Let's begin with an arginine. It sits on a helix of the target, its positive charge facing the space where a binder has to go, with a proline and a glutamate close by on the same chain. Any binder that settles here has to decide what to offer it.

The target is subunit C of NADH-quinone oxidoreductase from a Nitrososphaeria archaeon, part of a respiratory enzyme complex. The binder is a small helical protein of 94 residues. Everything I show you, structures and binding outcomes alike, is computed by a model, and nothing has been measured.

Target sequence: MSEVWISKFYELKDVKISKEKNRIMIETSPDKIVETCRFITTKLGIHHLVTITGIDEGEKICIIYHFWGQHNFVNILVRIEKTNPRINSITNVVPGAIFYEAEVHDMLGVIFEGNSLMEGRLLLPDTYPSDLPPPLRKEANPEEIRRRMGLE

Starting binder sequence: DRRFKRFIKNFFDIFEELAEILKEKGENAKLNKLELLMELLELRIDKMSPEEALEFMLAVFMRIIFSSNFDEEEVEEFAEDAAMIGGEVIEEDE

Predicted starting complex, target first:
């Protein structure tokens, strides 16, 4: 029960914070993602980035940065426009994010500005057609992808 | 190499367990996407030497599991549950 460090989250401005048991959710705007992650790591001492996940919500892509520390999950959530899916990379603050960001890029087509892996593919095979949507987008059709790639 | 073969087997066993969960829940669209991701990953690995494939799979091992689900609530819960089960690995990395 570490109520003192939890109160420090309210020093973040213009964010929506909720807490349920050992899970803290912080929703912020995309332009504040780097400063929010810097606050989490430097002011709260939460250094473990577990993963980054992406969800296609139709009009927006939701990106969730899953941190662990102080016996809590601290999840930072941002939403970006699916038609212009760009956000600043957090690799300057959290170097371990580099591959997590590249995975979201491969699967959902998000561009993480400043990530050195944005020009290539981490998980997608080189033969994945560039004119098809990334495979975790809602518009991606698995049967069409298989047909175009000569799979079943 | 026996270590590489065991690691590959364990990796795919995790995917099979997730696939069984999705099948039991009747989540056929998500299951189809997971199977596609598995097929795409296999194509990527098949063009690598065993050493390259091992490094690749170690680098991205758990992240594929977290990103294969499209349901916002399930993604958060699975990511958090999987991280808690693998909490030893996460804390050892730091």
């Amino acid at each position: 029960m570490s109520e003192v460090w939890i109160s420090k989250f309210y020093e973040l401005k213009d964010v929506k914070i909720s807490k349920e048991k050992n899970r803290i959710m912080i929703e912020t705007s995309p332009d504040k993602i780097v400063e929010t992650c810097r606050f989490i790591t430097t002011k709260l001492g939460i250094h473990h980035l577990v993963t980054i996940t992406g969800i296609d919500e139709g009009e927006k892509i939701c990106i969730i940065y899953h941190f662990w520390g102080q016996h809590n999950f601290v999840n930072i959530l941002v939403r970006i426009e699916k038609t212009n899916p760009r956000i600043n990379s957090i690799t300057n603050v959290v170097p371990g994010a580099i591959f997590y960001e590249a995975e979201v890029h491969d699967m959902l087509g998000v561009i993480f500005e400043g990530n050195s892996l944005m020009e290539g593919r981490l998980l997608l095979p080189d033969t994945y057609p560039s004119d098809l949507p990334p495979p975790l987008r809602k518009e991606a059709n698995p049967e069409e992808i298989r047909r175009r790639m000569g799979l079943e | 190499d026996r270590r590489f073969k065991r690691f590959i087997k364990n990796f795919f066993d995790i995917f099979e367990e997730l696939a069984e969960i999705l099948k039991e829940k009747g989540e056929n669209a998500k299951l189809n996407k997971l199977e596609l991701l598995m097929e795409l990953l296999e194509l990527r690995i098949d063009k690598m030497s065993p050493e390259e494939a091992l490094e690749f799979m170690l680098a991205v091992f758990m992240r594929i599991i977290f990103s294969s689900n499209f349901d916002e609530e399930e993604v958060e819960e699975f990511a958090e549950d999987a991280a808690m089960i693998g909490g030893e690995v996460i804390e050892e990395d730091e």

That arginine is the target's R146, and its neighbors are P142 and E143. In the starting design, the binder's second helix brings N32, L36 and E39 to it, with E39 forming a salt bridge. Further along, L40, L43 and R44 meet target loop residues from R121 to P125. The third helix places R63 against the target's E103, and the fourth runs past R23 and H48. We change residues, and each variant is compared with the working design, the best so far.

## Positions 43 and 56

The first variant carries two substitutions, L to I at position 43 and F to Y at position 56. L43, on the second helix, packs against the target's P125 and L151. F56, on the third, packs against L123.

From what the model says, the pair likely has no effect on binding, and the working design stays as it was. I43 keeps both of its contacts. Y56 still packs on L123, adds L122, and hydrogen-bonds to the backbone of L122. The likely reading is that one greasy side chain stands in for another at 43, while the new hydroxyl at 56 adds little.

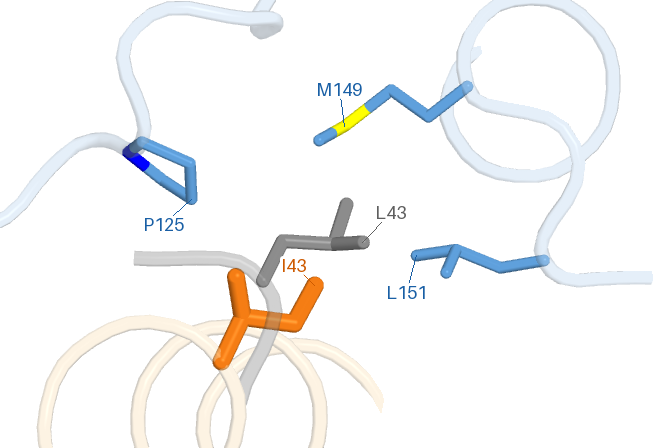
Binder substitution L43I near target residues P125, M149 and L151, with the old side chain in gray, the new one in orange and the target in blue. Throughout, dashed lines are the polar contacts of just the one model drawn; the text goes by what most predictions agree on, which may be fewer bonds.

## Positions 32 and 36

Now N to I at position 32, together with L to W at position 36. N32 packs on P142 and hydrogen-bonds to R146. L36, one helical turn on, packs on P142, I145 and R146.

With both in place, the target is predicted to be engaged worse than by the working design, which we keep. The model doesn't settle on a placement for this variant, so there are no new contacts to read. One plausible cause is that isoleucine can't replace the hydrogen bond to R146, but the bulkier tryptophan came along too, and we can't separate them.

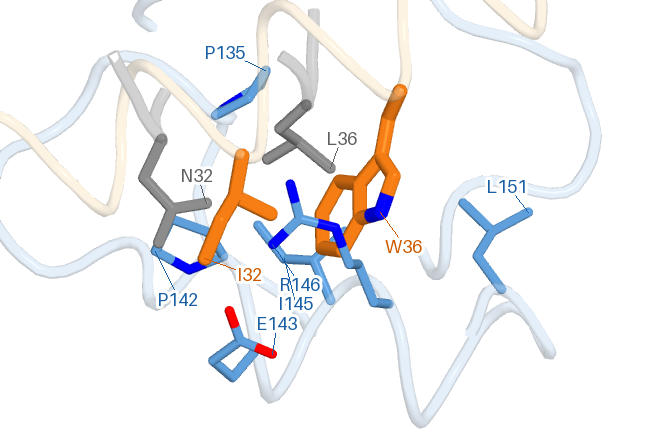
Substitutions L36W and N32I laid onto the earlier pose, near target residues P135, P142, E143, I145, R146 and L151.

## Position 32, with a lysine

The same asparagine, on its own this time: N to K at position 32. The old side chain is the one touching P142 and hydrogen-bonding to R146.

Assessed alone, N32K gives a binder that is predicted to underperform the working design, so asparagine stays. Again the model offers no placement it trusts. The likely problem is charge, since lysine brings a second positive group towards the target's arginine.

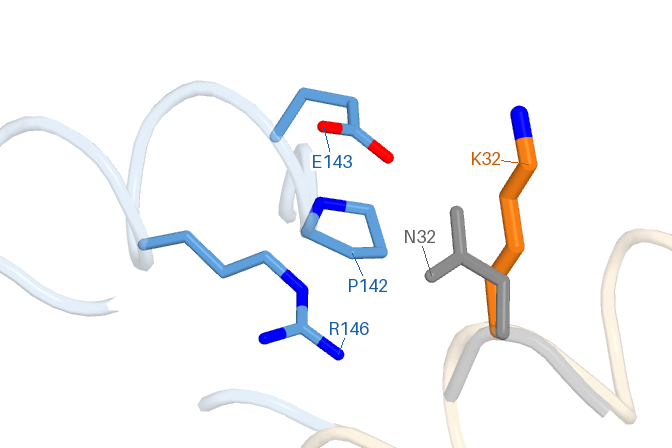
Substitution N32K near target residues P142, E143 and R146.

## Positions 40 and 60

Next, L to R at position 40 and V to P at position 60. L40 sits mid-helix, packed among the target's P125, Y128, P135 and M149. V60, on the third helix, packs on L123.

From what the model says, this pair likely diminishes binding, and neither substitution is carried forward. The complex has no reliable pose, so the reason has to be inferred from what was there before: a charged arginine suits that mostly greasy pocket poorly, and proline tends to disrupt a helix. Either could be responsible.

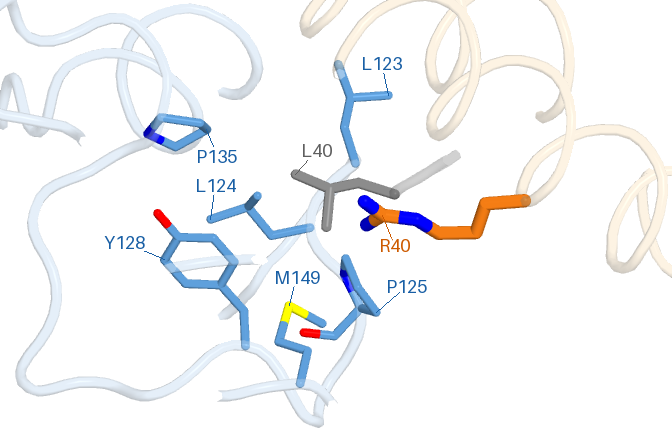
Substitution L40R laid onto the earlier pose, near target residues L123, L124, P125, Y128, P135 and M149.

## Positions 70 and 86

We move to the other end of the binder, with F to L at position 70 and G to Q at position 86. F70 lies in a loop and only grazes the target's I55. G86, on the fourth helix, has no steady contact with the target.

With both in place, the target is predicted to be engaged better than by the working design. Both substitutions are carried forward. L70 still only grazes I55. Q86 hydrogen-bonds to H48 and to the backbone of V50. Those new polar contacts are the likelier source of the gain, though the two changes were never tried apart.

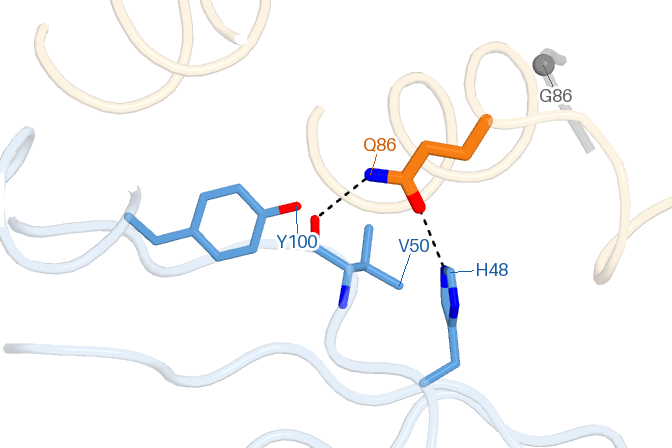
Substitution G86Q, with the old binder laid onto the new pose, near target residues H48, V50 and Y100.

## Positions 33 and 44

Back to the second helix, for K to Y at position 33 and R to K at position 44. K33 hydrogen-bonds to the backbone of P135 and R137 and packs on L136 and P142. R44 hydrogen-bonds to the backbone of L122 and packs on L123.

Assessed together, they give a binder that is predicted to underperform the working design by a wide margin, and both are dropped. The model finds no dependable pose. Tyrosine lacks lysine's charge and reach, which may cost the contacts at 33, while R to K is the milder change. That is only an inference, because the pair isn't split.

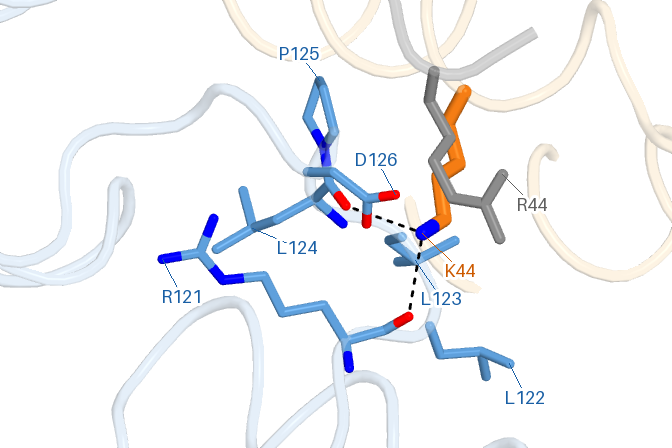
Substitution R44K near target residues R121, L122, L123, L124, P125 and D126.

## Position 83

One substitution here, A to K at position 83. A83 is on the fourth helix, a turn before Q86, and packs on the target's V50.

From what the model says, A83K likely has no effect on binding, and alanine remains. K83 trades V50 for H48, which it both packs against and hydrogen-bonds to. F66 also picks up a contact with F73. Perhaps the new polar contact simply offsets the lost greasy one.

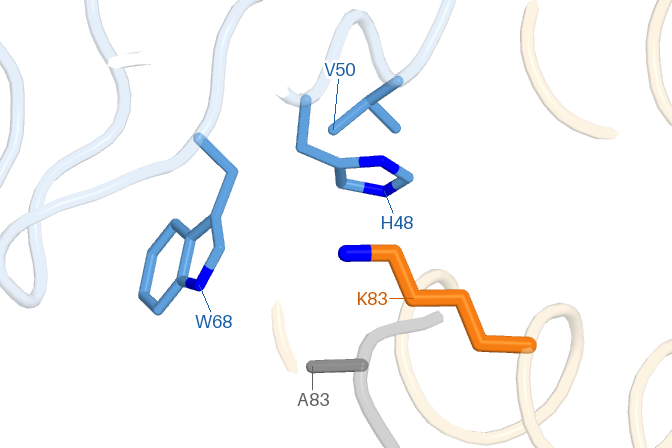
Substitution A83K, with the old binder laid onto the new pose, near target residues H48, V50 and W68.

## Positions 36 and 39

Here we come back to our arginine, with L to G at position 36 and E to K at position 39. L36 packs on P142, I145 and R146. E39 packs on R146 and forms the salt bridge with it.

With this pair in place, the target is predicted to be engaged far worse than by the working design, which we keep. No pose is reliable enough to read. Glycine removes a greasy side chain, and lysine turns an attraction to R146 into a repulsion. Both losses look costly, and the pair can't tell us which costs more.

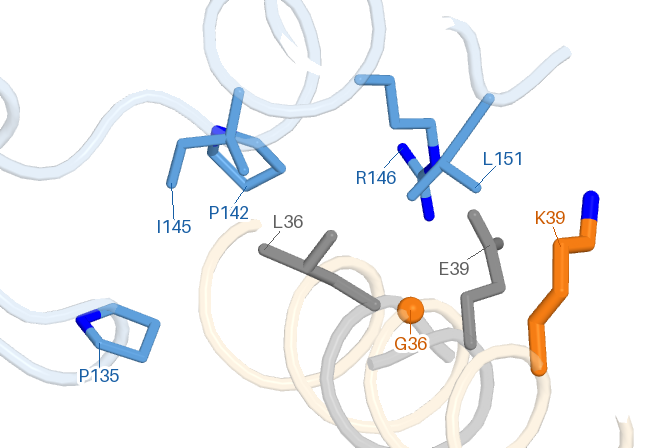
Substitutions L36G and E39K laid onto the earlier pose, near target residues P135, P142, I145, R146 and L151.

## Position 32, with a glutamate

If lysine is one way to charge position 32, here is the opposite: N to E. In the current working design, N32 packs on P142 and hydrogen-bonds to both E143 and R146.

Assessed alone, N32E gives a binder that is predicted to underperform the working design, and asparagine stays. There is no trustworthy pose. Glutamate might be expected to please R146, but it also puts a negative charge near E143. A neutral polar side chain can serve both neighbors, which would fit the lysine result as well.

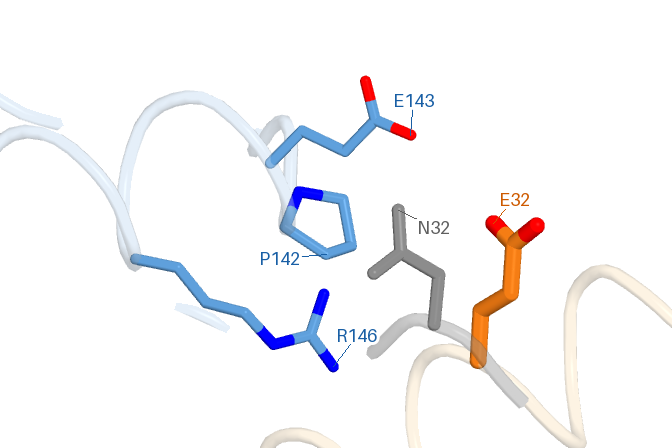
Substitution N32E near target residues P142, E143 and R146.

## Positions 69 and 89

Two substitutions again, N to D at position 69 and V to E at position 89. N69, in a loop, makes no steady contact with the target. V89, near the end of the fourth helix, packs on H48.

From what the model says, the pair likely diminishes binding, and the working design is unchanged. The whole pose shifts. D69 still touches nothing steadily, and E89 loses H48. Within the binder, E72 now sits near E20, two like charges. The lost packing at 89 may contribute, but with the pose moving, the contacts don't isolate a cause.

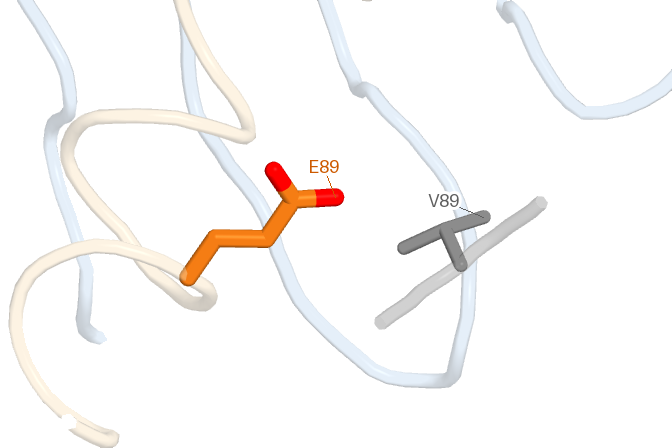
Substitution V89E, with the old binder laid onto the new pose and no target residue close enough to be drawn.

## Positions 67 and 83

Lysine returns at position 83, now with S to D at position 67. S67, at the end of the third helix, just brushes the target's G54. A83 packs on V50, as before.

With both in place, the target is predicted to be engaged better than by the working design, so both are carried forward. D67 makes only slight contact, now with L136. K83 packs on H48, and R63 gains packing on T53. Since A83K alone made no real difference, the aspartate seems to matter, by itself or in combination. The contacts don't show how.

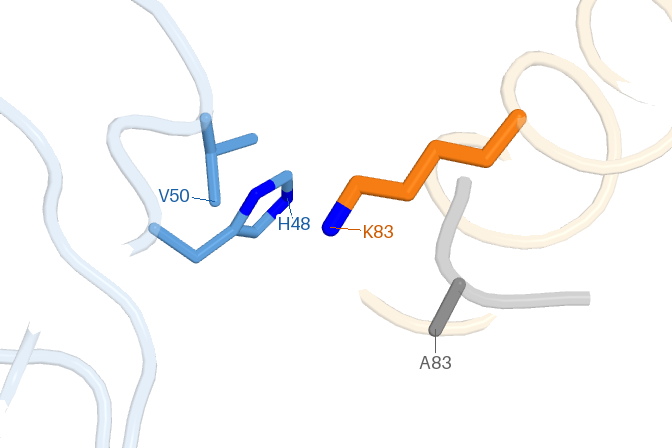
Substitution A83K, with the old binder laid onto the new pose, near target residues H48 and V50.

## Position 66

A single substitution on the third helix, F to Q at position 66. F66 packs against the target's V50, T51, T53 and H66.

Assessed alone, F66Q gives a binder that is predicted to underperform the working design by a wide margin. Phenylalanine stays. Q66 hydrogen-bonds to T53 and H66, but the packing goes. Elsewhere, L36 loses R146 and F56 loses F99 and L122, while R44 gains a salt bridge with D126. It seems that two hydrogen bonds don't repay the loss of a large aromatic surface.

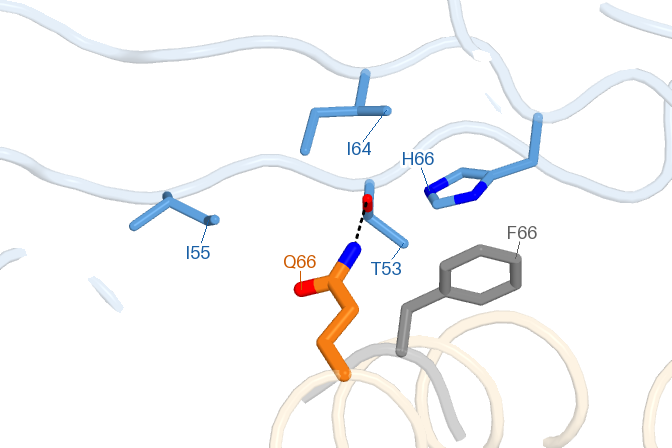
Substitution F66Q, with the old binder laid onto the new pose, near target residues T53, I55, I64 and H66.

## Positions 43, 44 and 56

Three at once: L to K at position 43, R to K at position 44, and F to G at position 56. L43 packs on P125 and L151. R44 packs on L123 and hydrogen-bonds to the backbone of L122. F56 packs on F99, L122 and L123.

From what the model says, the trio likely enhances binding, and all three are carried forward. K43 keeps its contacts and adds M149. K44 hydrogen-bonds to the backbone of R121 and L124, packs on L123, L124 and P125, and forms a salt bridge with D126. G56 hardly makes contact, though E52 now packs on L122. The new salt bridge is a likely help, but no single substitution can claim the result.

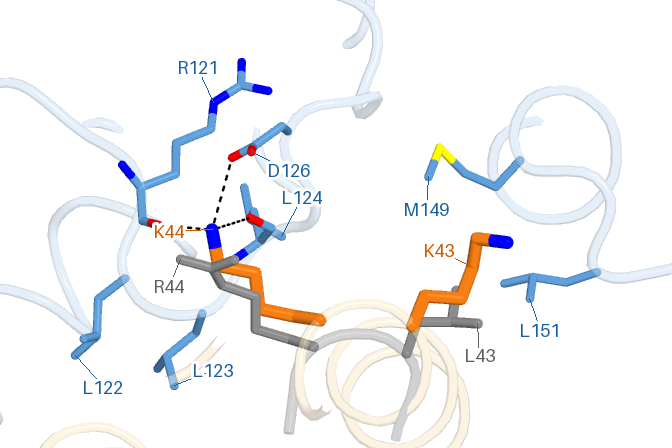
Substitutions R44K and L43K near target residues R121, L122, L123, L124, D126, M149 and L151.

## Positions 43 and 63

Now K to I at position 43, with R to Y at position 63. K43 packs on P125, M149 and L151. R63 is busier: it packs on G54, E103 and L136, hydrogen-bonds to the backbone of G54, and forms a salt bridge with E103.

With both in place, the target is predicted to be engaged far worse than by the working design, which is kept. I43 loses only M149. Y63 packs on T53, G54 and L136, but its hydrogen bond and salt bridge are gone, and V60 lets go of L123. Losing the positive charge opposite E103 is the likelier culprit, though not a proven one.

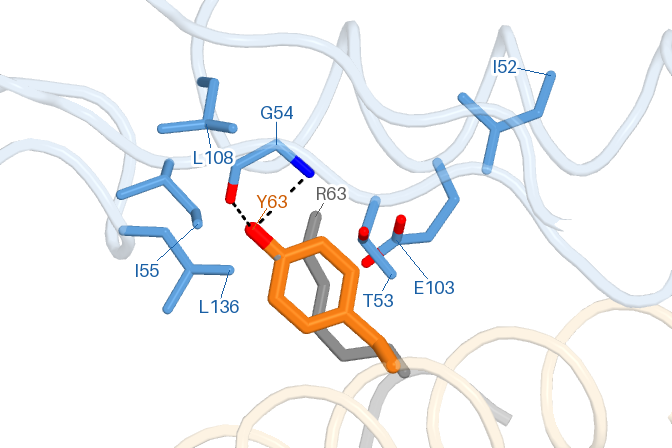
Substitution R63Y near target residues I52, T53, G54, I55, E103, L108 and L136.

## Position 37

A small change on the second helix, L to V at position 37. L37 packs on the target's M107, P135 and L136.

Assessed alone, L37V gives a binder that is predicted to outperform the working design, and valine is carried forward. V37 gives up P135 but keeps M107 and L136. Around it, N32 packs on P142, L40 on L124 and L41 on L123. Perhaps the smaller side chain lets its neighbors sit better against the target.

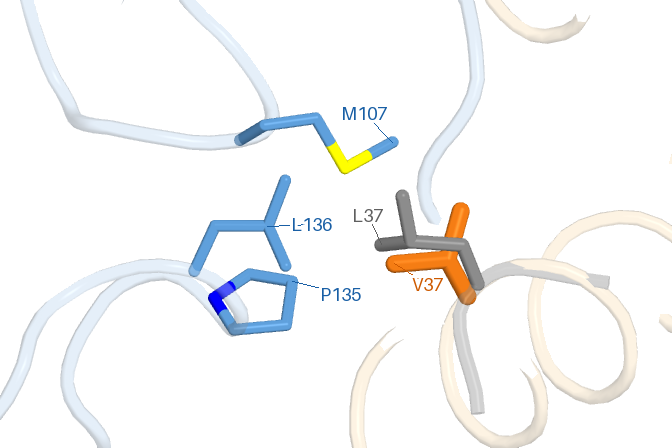
Substitution L37V near target residues M107, P135 and L136.

## Positions 57, 66 and 82

Three substitutions: M to Q at position 57, F to Q at position 66, and A to G at position 82. M57 just grazes L123. F66 packs on V50, T51, T53 and H66. A82 has no steady contact.

From what the model says, the trio likely diminishes binding, and by a lot. None is carried forward. Q57 and G82 touch nothing steadily, and Q66 packs only on T53. F66Q was just as harmful alone in an earlier working design, so lost aromatic packing probably explains much of this. The other two remain untested alone.

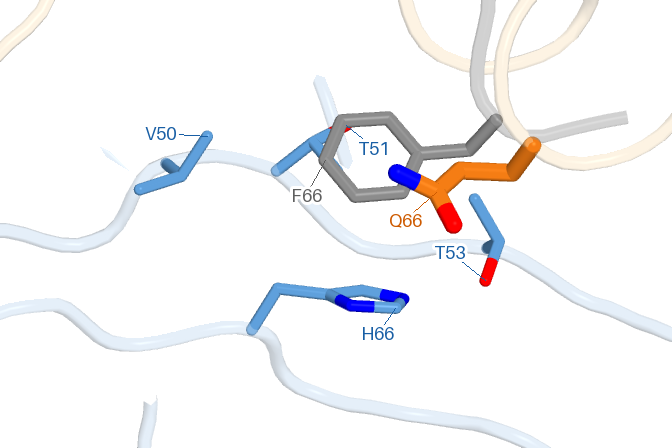
Substitution F66Q near target residues V50, T51, T53 and H66.

## Positions 55 and 63

Here, E to Y at position 55 and R to W at position 63. E55 packs on F99. R63 still has its packing, its hydrogen bond to the backbone of G54 and its salt bridge with E103.

With both in place, the target is predicted to be engaged far worse than by the working design, which stays. Y55 still packs on F99. W63 packs widely, on T53, G54, V104, L108 and L136, yet the hydrogen bond and salt bridge are lost. N32 also loses P142, and L40 loses L124. Extra aromatic surface apparently doesn't replace the charge, if position 63 is indeed what drives the result.

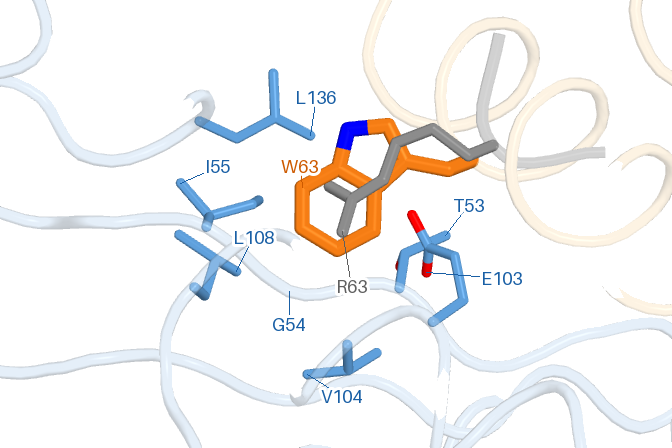
Substitution R63W near target residues T53, G54, I55, E103, V104, L108 and L136.

## Positions 62, 63 and 66

One more set of three: M to I at position 62, R to Q at position 63, and F to Q at position 66. M62 packs on T51. R63 and F66 have the contacts we've just been through.

Assessed together, they give a binder that is predicted to underperform the working design by a wide margin, and all three are dropped. I62 hardly touches T51 and T53. Q63 keeps hydrogen bonds to E103 and the backbone of G54, but has no charge for a salt bridge. Q66 hydrogen-bonds to T53 and H66 and packs on T53 and I55. F66Q has already proved costly alone in the predictions, so it likely weighs heavily here too.

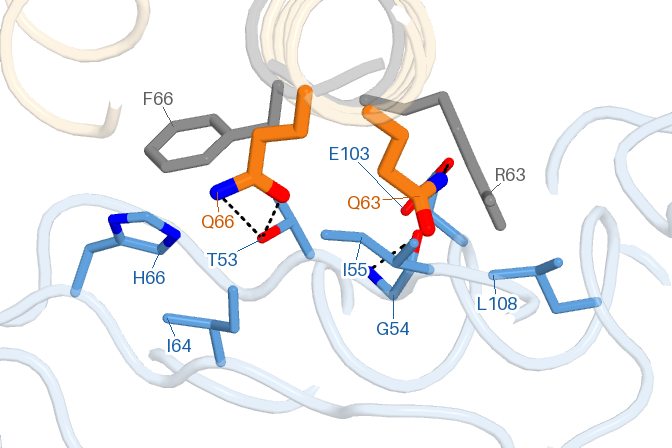
Substitutions R63Q and F66Q, with the old binder laid onto the new pose, near target residues T53, G54, I55, I64, H66, E103 and L108.

## Where we end up

The best design overall is the one that took in L37V. It carries eight substitutions: L37V, L43K, R44K, F56G, S67D, F70L, A83K and G86Q. It is predicted to bind far better than the start.

Final binder sequence: DRRFKRFIKNFFDIFEELAEILKEKGENAKLNKLELVMELLEKKIDKMSPEEALEGMLAVFMRIIFDSNLDEEEVEEFAEDAKMIQGEVIEEDE

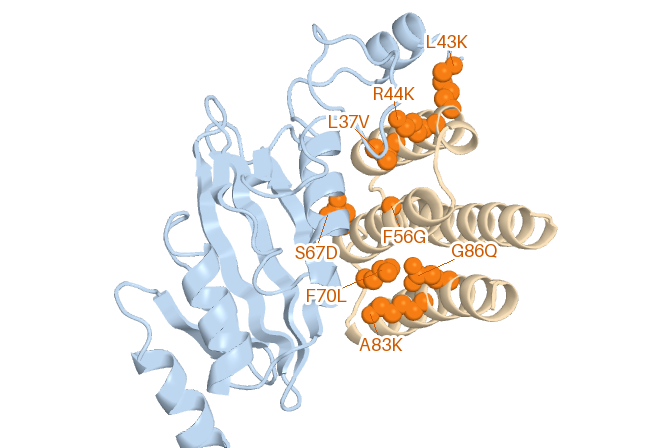
The whole final complex, with the target in pale blue, the binder in pale orange and the side chains that differ from the start as orange spheres.

## What this target wants

The predictions favor a binder that matches each part of the site with its own chemistry.

Around R146, they favor a neutral polar residue at 32, where lysine and glutamate each do worse alone. Beside it, a greasy residue at 36 and an acid at 39 look important, though those two were only lost together. Position 37 favors valine over leucine. Position 40 sits in a greasy pocket and probably wants to stay greasy.

Near D126, a positive charge at 44 fits well, and lysine works there as part of a successful set. Position 56 seems undemanding: tyrosine and glycine are both tolerated in company.

On the third helix, F66 gives the clearest lesson: keep the large aromatic, because glutamine is very costly even when it finds hydrogen bonds. Arginine at 63 answers E103. Tyrosine, tryptophan and glutamine there all appear in much poorer variants, but always with other changes, so that is strong suspicion, not proof.

Along the fourth helix, polar side chains that reach H48, at 83 and 86, are compatible with improvement.

What to avoid, then, is charge at 32, a lost aromatic at 66 and, most likely, a lost positive charge at 63. And don't judge a substitution by how many contacts it gains: the tryptophan at 63 packs broadly, and its variant still falls far behind.